Antibody Fv design against a Bacillus group-specific protein

The target was the group-specific protein from Bacillus, possibly a single domain of it.

Target sequence: MAVYFVSYKLFKTPNYYNALHETLQSYEAWMYHQDTTLLLYTKESSKEIYNKLKPCIDDEDSLLIFRVRNDKEGWLAPESWEWINSAFDTKL

Starting Fv, numbered sequentially along each chain: VH: EVQLVESGGGLVQPGGSLRLSCAASGFTFSDYLIHWVRQAPGKGLEWVASIMTLHNIIYYADSVKGRFTISADTSKNTAYLQMNSLRAEDTAVYYCARALYPYLPISPFAYWGQGTLVTVSS VL: DIQMTQSPSSLSASVGDRVTITCRASQSIGIIVAWYQQKPGKAPKLLIYSNSYLQSGVPSRFSGSRSGTDFTLTISSLQPEDFATYYCQQKNVFRPDSITFGQGTKVEIK

Predicted complex (target, then binder):
Amino acid sequence: MAVYFVSYKLFKTPNYYNALHETLQSYEAWMYHQDTTLLLYTKESSKEIYNKLKPCIDDEDSLLIFRVRNDKEGWLAPESWEWINSAFDTKL
Amino acid sequence: EVQLVESGGGLVQPGGSLRLSCAASGFTFSDYLIHWVRQAPGKGLEWVASIMTLHNIIYYADSVKGRFTISADTSKNTAYLQMNSLRAEDTAVYYCARALYPYLPISPFAYWGQGTLVTVSS
Amino acid sequence: DIQMTQSPSSLSASVGDRVTITCRASQSIGIIVAWYQQKPGKAPKLLIYSNSYLQSGVPSRFSGSRSGTDFTLTISSLQPEDFATYYCQQKNVFRPDSITFGQGTKVEIK
């Protein structure tokens, strides 16, 4: 299992991207951090994630996926930290 | 000021339908989860359904899946609960509530309306 | 789904008493608890979120804590306005569609 940081920029109205959000929410664990960034917890590689997400966006949109390790710091809601810490500490 | 006002409650026969509205103001409607929570007379709180239009999030409690539909009209800052195939056990005060934080489905329920009564009786 | 037990179902107490209410979850990983107060004829009010964080405008006599699968609301010195029903709410951060309220604890005047 790995944790991924996913960032996107979408140029159409939100209703256009229902397939994107359905695909993101199909992962076992996910957490939207802001309106255009989220964390994923999955066995999939970054390429496998990209191949699932890329068809859900337009060519002029952007998509970035980084695998991250347990080296983090920030100022977030306590609920966000519960997700983050549990994802790195849990062997689902 | 964050405000939530429920409407559409009333008396309905078993098997009937009702649509509840939650009119919202004072925040960016699409960015927050809106929840429906019900309370049967003399009983505790029961979560029913949730929606956030920004990320196309829709959830239902098992007790209402297939019978209830949550929706929203972002242009009117209003969430809706369409209740079909109503049963006596659906009798309750229905509250809408807004999450404390934007974006987070796991955020607590910080703002509540005053509720609307639904009575399902012959 | 998260199974939980809120206890006690009711209690009688006097002004100035220390009051403790407990929610027990069936698991501890990924679980967070919020606490709500409800007075008759009124909507619930958020007191505590994420186990121990005090909501804005809530008096400091309210506190929350966690020990393993036991989540606790404490009122350090009960006031007349604190006679109400209290509900815990459990959520799993990995299952955002799994939201459960406890059955409630009624705090009454002794």
């Amino acid at each position: 299992m790995a944790v991924y940081f996913v960032s996107y920029k979408l140029f159409k109205t939100p209703n256009y991207y229902n397939a994107l959000h359905e695909t993101l929410q199909s992962y076992e664990a996910w957490m939207y951090h802001q309106d255009t960034t989220l964390l994923l917890y999955t066995k999939e590689s970054s390429k496998e994630i990209y191949n699932k997400l890329k068809p859900c966006i337009d060519d002029e949109d952007s998509l970035l996926i980084f695998r991250v390790r347990n080296d983090k710091e920030g100022w977030l809601a306590p609920e966000s930290w519960e997700w983050i810490n549990s994802a790195f500490d849990t062997k689902l | 000021e964050v405000q939530l006002v429920e409407s559409g409650g009333g008396l309905v026969q078993p098997g009937g339908s009702l649509r509840l509205s939650c009119a919202a103001s004072g925040f960016t409607f699409s960015d927050y989860l809106i929840h429906w929570v019900r309370q049967a007379p003399g009983k505790g709180l029961e979560w029913v359904a949730s929606i956030m239009t920004l990320h196309n999030i829709i959830y239902y409690a098992d007790s209402v899946k297939g019978r209830f539909t949550i929706s929203a009209d972002t242009s009117k800052n209003t969430a809706y609960l369409q209740m079909n195939s109503l049963r006596a056990e659906d009798t309750a005060v229905y509250y809408c509530a807004r999450a404390l934080y934007p974006y987070l489905p796991i955020s607590p329920f910080a703002y509540w309306g005053q509720g609307t009564l639904v009575t399902v009786s012959s | 789904d998260i199974q939980m037990t809120q206890s006690p179902s009711s209690l009688s107490a006097s002004v100035g008493d220390r009051v403790t209410i407990t929610c027990r979850a069936s698991q501890s990983i990924g679980i967070i608890v919020a606490w709500y107060q409800q007075k008759p004829g009124k909507a619930p009010k958020l007191l505590i979120y994420s186990n121990s964080y005090l909501q804005s405008g809530v008096p400091s006599r309210f506190s929350g804590s966690r020990s393993g699968t036991d989540f606790t609301l404490t009122i350090s010195s009960l006031q007349p306005e604190d006679f109400a029903t209290y509900y815990c709410q459990q959520k799993n951060v990995f299952r955002p569609d799994s939201i459960t309220f406890g059955q409630g604890t009624k705090v009454e005047i002794k």

All structures, and every gain, loss or lack of change described here, were computed rather than measured.

Variant 1. L:p.Ser50Asn, in CDR-L2, ranked about level with the starting design and was not kept (L: marks the antibody's light chain and H: its heavy chain; unprefixed residues are the target's). Serine lay against Pro78 and Glu79 in a target helix. Asparagine held both contacts and added a hydrogen bond to the Pro78 backbone, perhaps no better a partner for its amide than water.

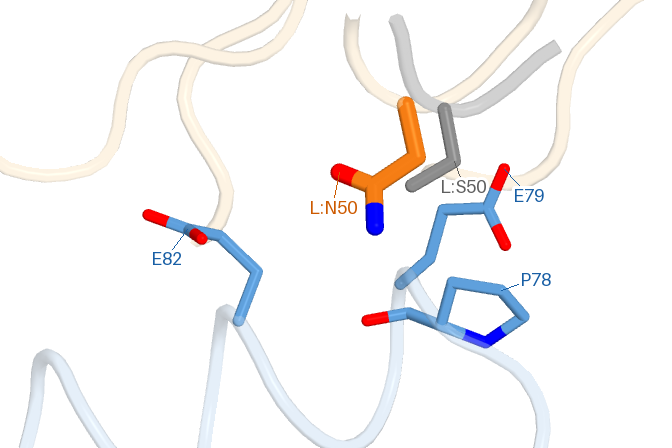
L:p.Ser50Asn beside Pro78, Glu79 and Glu82, with the old side chain in gray, the new one in orange and target residues in blue. Each close-up shows one of several predicted models, with close polar atoms joined by dashes; only those that persist from model to model count as bonds in the text.

Variant 2. With H:p.Tyr103Trp, in CDR-H3, predicted binding was essentially unchanged, and tyrosine stayed. Both rings rested on Gln34 and Asp35, where a target strand runs into a loop. The larger indole found no new partner, suggesting that tyrosine already covered the useful surface.

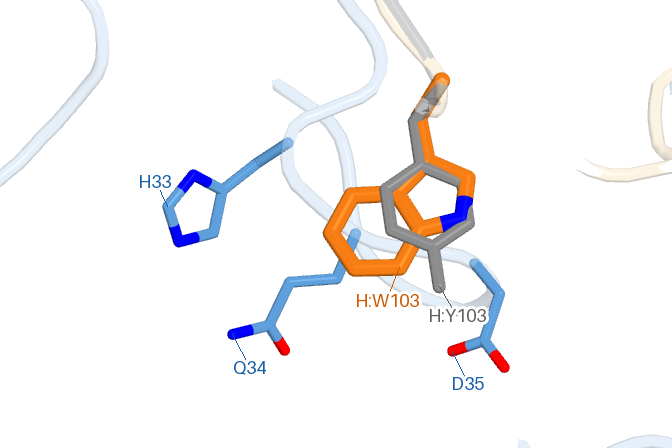
H:p.Tyr103Trp with target residues His33, Gln34 and Asp35.

Variant 3. The framework substitution L:p.Tyr49Phe left the ranking much as it was and was set aside. Either ring sat against Pro78, and L:Ile29 picked up a contact with Lys91. Aromatic rings pair well with proline, and the hydroxyl appeared dispensable.

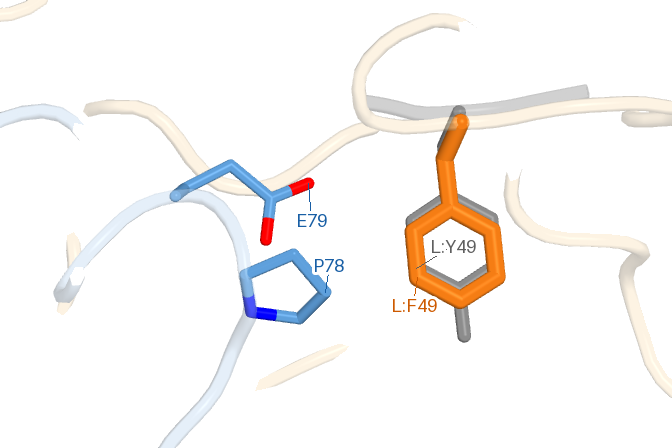
L:p.Tyr49Phe with target residues Pro78 and Glu79.

Variant 4. L:p.Ile29Val, in CDR-L1, made no appreciable difference to predicted binding, so isoleucine remained. It had only grazed Ser86 and Thr90, whereas the shorter valine settled against Lys91. Meanwhile L:Phe94 lost touch with Ala87, and these small peripheral shifts may have cancelled out.

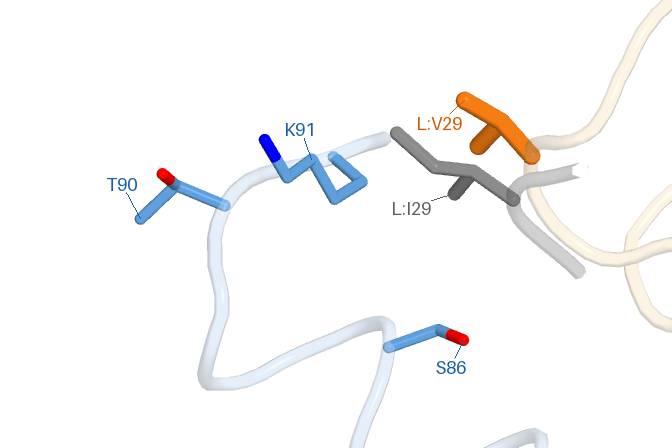
L:p.Ile29Val with target residues Ser86, Thr90 and Lys91.

Variant 5. H:p.His55Ser, in CDR-H2, ranked on a par with the starting design and was not adopted. Histidine had contacted His21, Tyr32 and Asp35, hydrogen-bonding to the Asp35 backbone and, through its own backbone, to Gln25. Serine merely brushed Pro14, and the L:Ser50–Glu79 and L:Phe94–Ala87 contacts also disappeared. However, H:Asn56 formed a hydrogen bond to Asn15 and H:Ile57 reached His21, so the neighbours may have compensated.

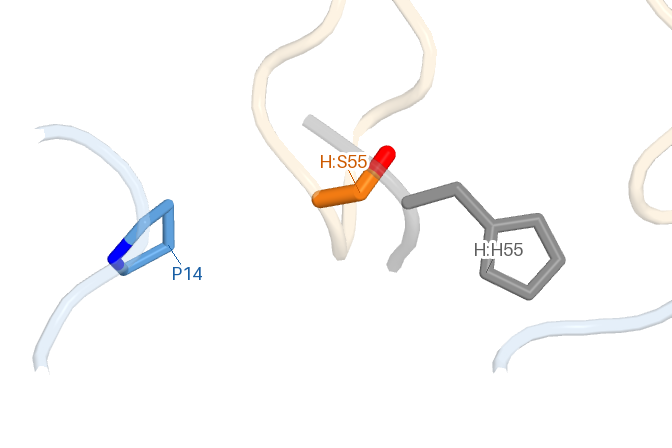
H:p.His55Ser near target Pro14, with the old binder superimposed on the new pose.

Variant 6. Predicted binding was weaker with H:p.Tyr103Asp, which was discarded. Aspartate hydrogen-bonded to the Gln34 backbone but gave up the ring's packing and placed a negative charge near Asp35. H:Asp31 also came close to that carboxylate, while H:Asn56 gained a hydrogen bond to Asn18. Since tryptophan had been tolerated here, lost aromatic cover and charge repulsion were both plausible causes.

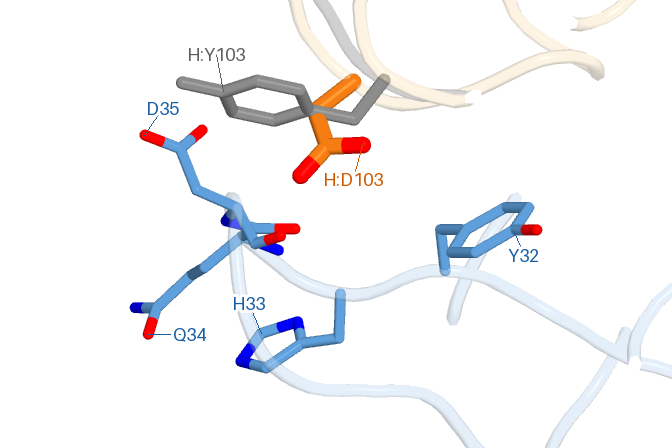
H:p.Tyr103Asp with target residues Tyr32, His33, Gln34 and Asp35.

Variant 7. H:p.Leu33Ala, in CDR-H1, ranked better and became the best design so far. Neither leucine nor alanine touched the target consistently, and the one noted change was that L:Ser50 left Glu79. The contacts did not explain the gain, although a smaller side chain could have given neighbouring loops room to settle.

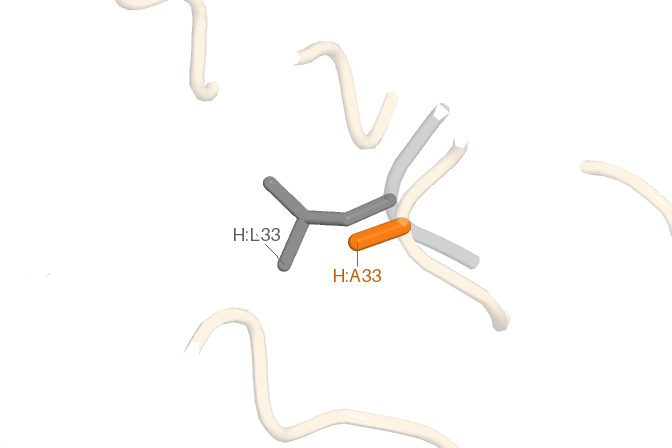
H:p.Leu33Ala, with no target residue near enough to be drawn.

Variant 8. Adding L:p.Val93Tyr, in CDR-L3, to the H:Ala33 design weakened predicted binding, and valine was retained. Valine had fitted against Glu82 and Trp83 on the helix. Tyrosine kept Trp83, left Glu82, and both packed against and hydrogen-bonded to Ser86. H:Pro105 gained contact with Trp30, but L:Phe94 lost Trp83 and Ser86. The bulky ring probably displaced its neighbour from a better interaction than the one it supplied.

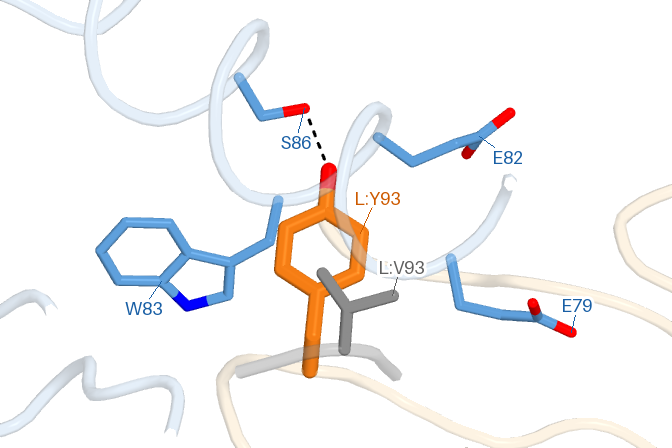
L:p.Val93Tyr with target residues Glu79, Glu82, Trp83 and Ser86.

Variant 9. L:p.Tyr53Gly, in CDR-L2, ranked worse than the best design so far and was dropped. Tyrosine had leaned on Pro78, while glycine had no lasting contact. Nearby, L:Ile32 moved from Glu82 to Pro78, L:Val93 reached Glu79, and L:Arg66 formed a salt bridge with Glu82. H:Tyr101 lost Pro78 and H:Pro108 lost Glu79. The new contacts apparently could not make up for the missing ring and the rearrangement around it.

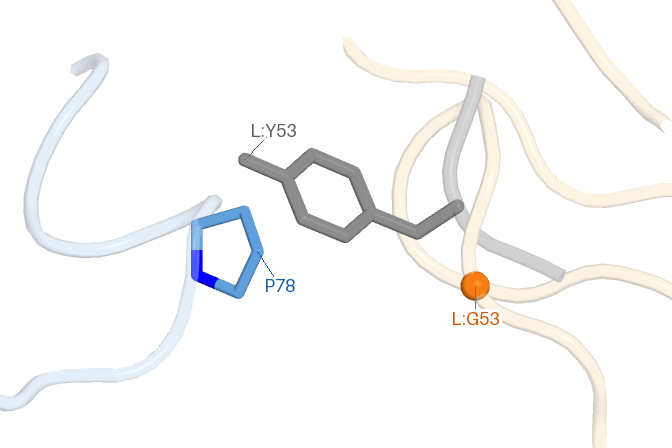
L:p.Tyr53Gly with target residue Pro78.

Variant 10. For H:p.Tyr101Trp, in CDR-H3, predicted binding was weaker, and the substitution went no further. Tryptophan preserved tyrosine's contacts with Ala77 and Pro78 and added a hydrogen bond to Glu79, so the contacts alone did not account for the decline. A tight fit for the indole, or the cost of stripping water from the glutamate, might have contributed.

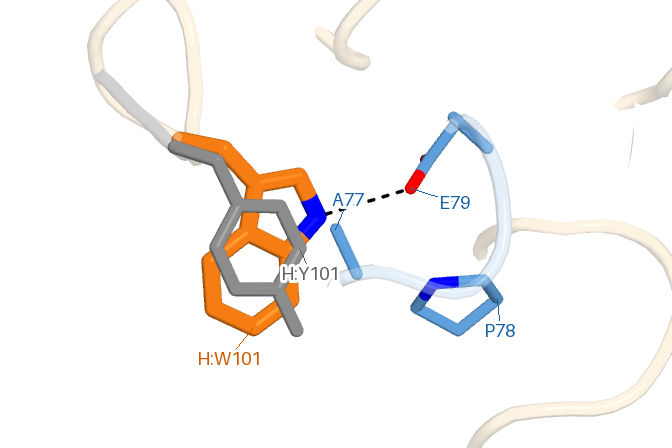
H:p.Tyr101Trp with target residues Ala77, Pro78 and Glu79.

Variant 11. The ranking barely moved with L:p.Arg95His, in CDR-L3, and arginine was left in place. Neither side chain engaged the target persistently. Arginine's positive charge seemed to contribute little from this position, despite the acidic Glu28 in the vicinity.

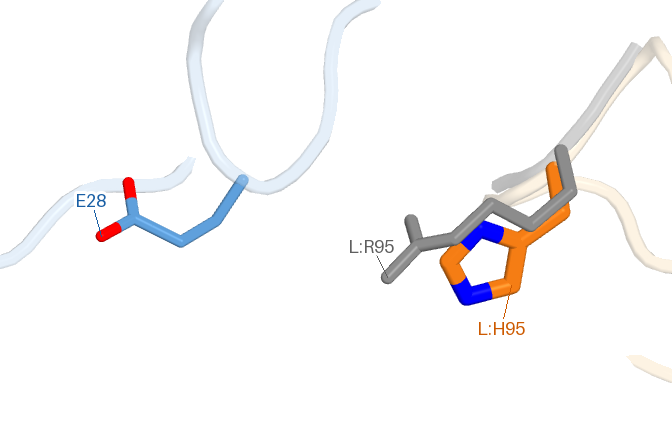
L:p.Arg95His with target residue Glu28.

Variant 12. L:p.Gly30His, in CDR-L1, strengthened predicted binding and joined H:Ala33 in the best design so far. Glycine had scarcely reached Glu82 and Ser86. Histidine packed against Ser86 and hydrogen-bonded to it, while L:Phe94 extended its contacts to Tyr41. Tyrosine at L:93 had also bonded to Ser86, but at the expense of L:Phe94; the advantage here was probably that the polar ring occupied vacant space.

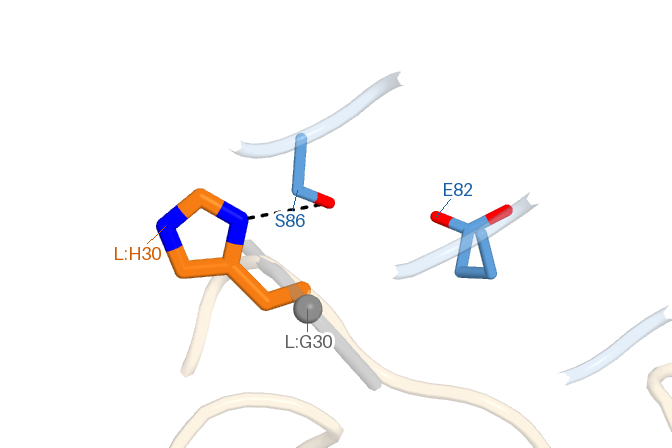
L:p.Gly30His with target residues Glu82 and Ser86.

Variant 13. H:p.Leu104Tyr, in CDR-H3, ranked worse, so leucine stayed. It had made a hydrophobic contact with Met31 on a target strand. Tyrosine kept this and stretched to Glu79, but H:Ile106 lost that same glutamate, while H:Pro105 gained Trp30. The larger, more polar side chain may have crowded a site better suited to leucine.

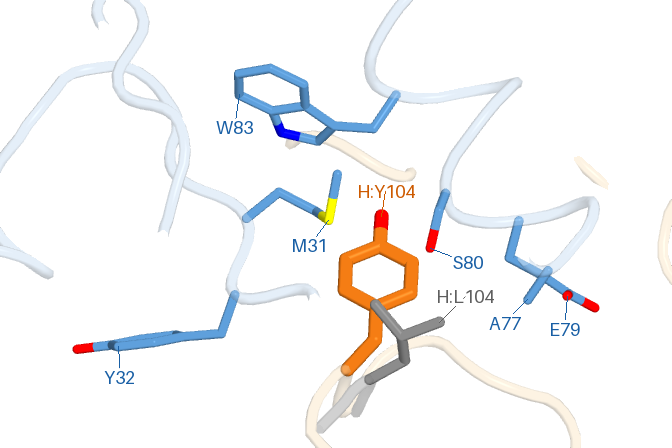
H:p.Leu104Tyr with target residues Met31, Tyr32, Ala77, Glu79, Ser80 and Trp83.

Variant 14. Predicted binding became stronger with H:p.Ile57Phe, in CDR-H2, which was carried forward alongside H:Ala33 and L:His30. Isoleucine had packed against Trp30, yet phenylalanine only skimmed Trp30 and Gln25. Nearby H:Tyr59 gained a hydrogen bond to Gln25, while the H:Tyr101–Pro78 and H:Pro108–Glu79 contacts lapsed. The benefit was probably indirect, perhaps because the ring helped position H:Tyr59.

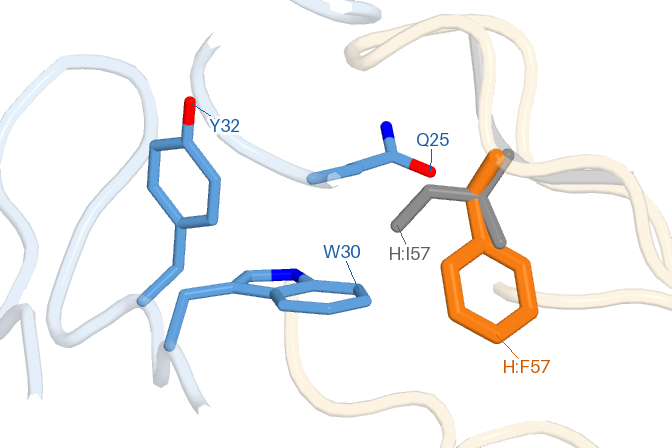
H:p.Ile57Phe with target residues Gln25, Trp30 and Tyr32.

Variant 15. H:p.Phe57Gln, at the same position, ranked far worse than the best design so far, and phenylalanine was kept. Glutamine rested on Tyr32 instead of lightly touching Gln25 and Trp30, and the H:Tyr59–Gln25 hydrogen bond vanished. New contacts of H:Tyr101 with Pro78 and H:Tyr103 with His33, plus a hydrogen bond from H:His55 to the Gln34 backbone, did not rescue it. A flexible amide presumably could not support the arrangement that the rigid, nonpolar ring favored.

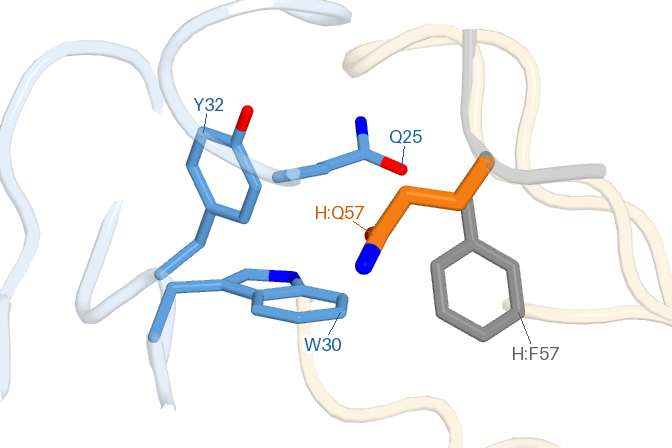
H:p.Phe57Gln with target residues Gln25, Trp30 and Tyr32.

Variant 16. H:p.Ile106Val, in CDR-H3, had a neutral effect on predicted binding and was not taken up. Both branched side chains lay against Glu79, suggesting that isoleucine's extra carbon mattered little.

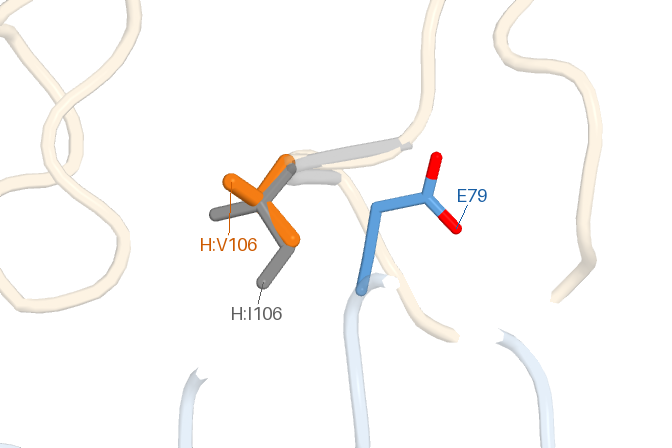
H:p.Ile106Val with target residue Glu79.

The best design overall was variant 14, carrying H:p.Leu33Ala + H:p.Ile57Phe + L:p.Gly30His. It ranked far better than the starting design, and its interface was predicted with confidence.

Final sequence: VH: EVQLVESGGGLVQPGGSLRLSCAASGFTFSDYAIHWVRQAPGKGLEWVASIMTLHNFIYYADSVKGRFTISADTSKNTAYLQMNSLRAEDTAVYYCARALYPYLPISPFAYWGQGTLVTVSS VL: DIQMTQSPSSLSASVGDRVTITCRASQSIHIIVAWYQQKPGKAPKLLIYSNSYLQSGVPSRFSGSRSGTDFTLTISSLQPEDFATYYCQQKNVFRPDSITFGQGTKVEIK

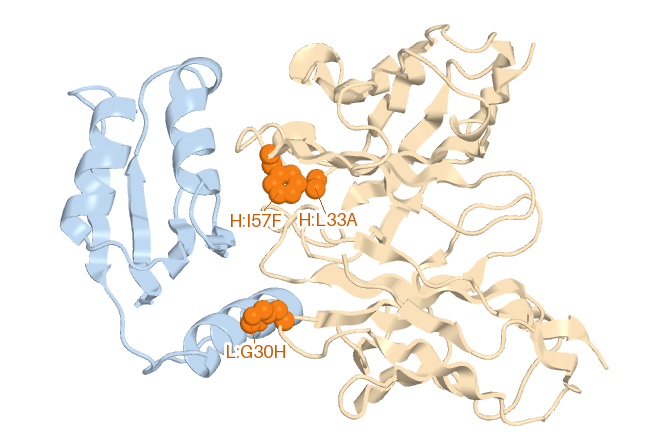
The whole final complex, with the target in pale blue, the binder in pale orange and the side chains that differ from the start as orange spheres.

Along the target's helical face, the predictions favored aromatic rings against Pro78: tyrosine at L:53, and tyrosine or phenylalanine at L:49. Beside Ala77, H:101 did better as tyrosine than as tryptophan. Compact branched side chains suited the stretch from Glu79 to Trp83, with isoleucine or valine at H:106 and valine at L:93. Histidine at L:30 supplied a partner for Ser86 while leaving L:Phe94 spread across Ala29, Tyr41, Trp83, Ser86 and Ala87, although L:94 itself was never varied.

Around the strand from Trp30 to Gln34, the predictions favored leucine at H:104 against Met31, an aromatic at H:103 over Gln34 and Asp35, and phenylalanine at H:57, with H:Tyr59 touching Trp30 and bonding to Gln25. H:His55 was well connected but replaceable by serine, and alanine was preferred to leucine at H:33 without any steady target contact. The predictions disfavored a negative charge beside Asp35, glutamine at H:57, removal of the ring at L:53, and bulkier residues at L:93 or H:104 that took over a neighbour's contacts. An added hydrogen bond was not enough by itself to strengthen predicted binding.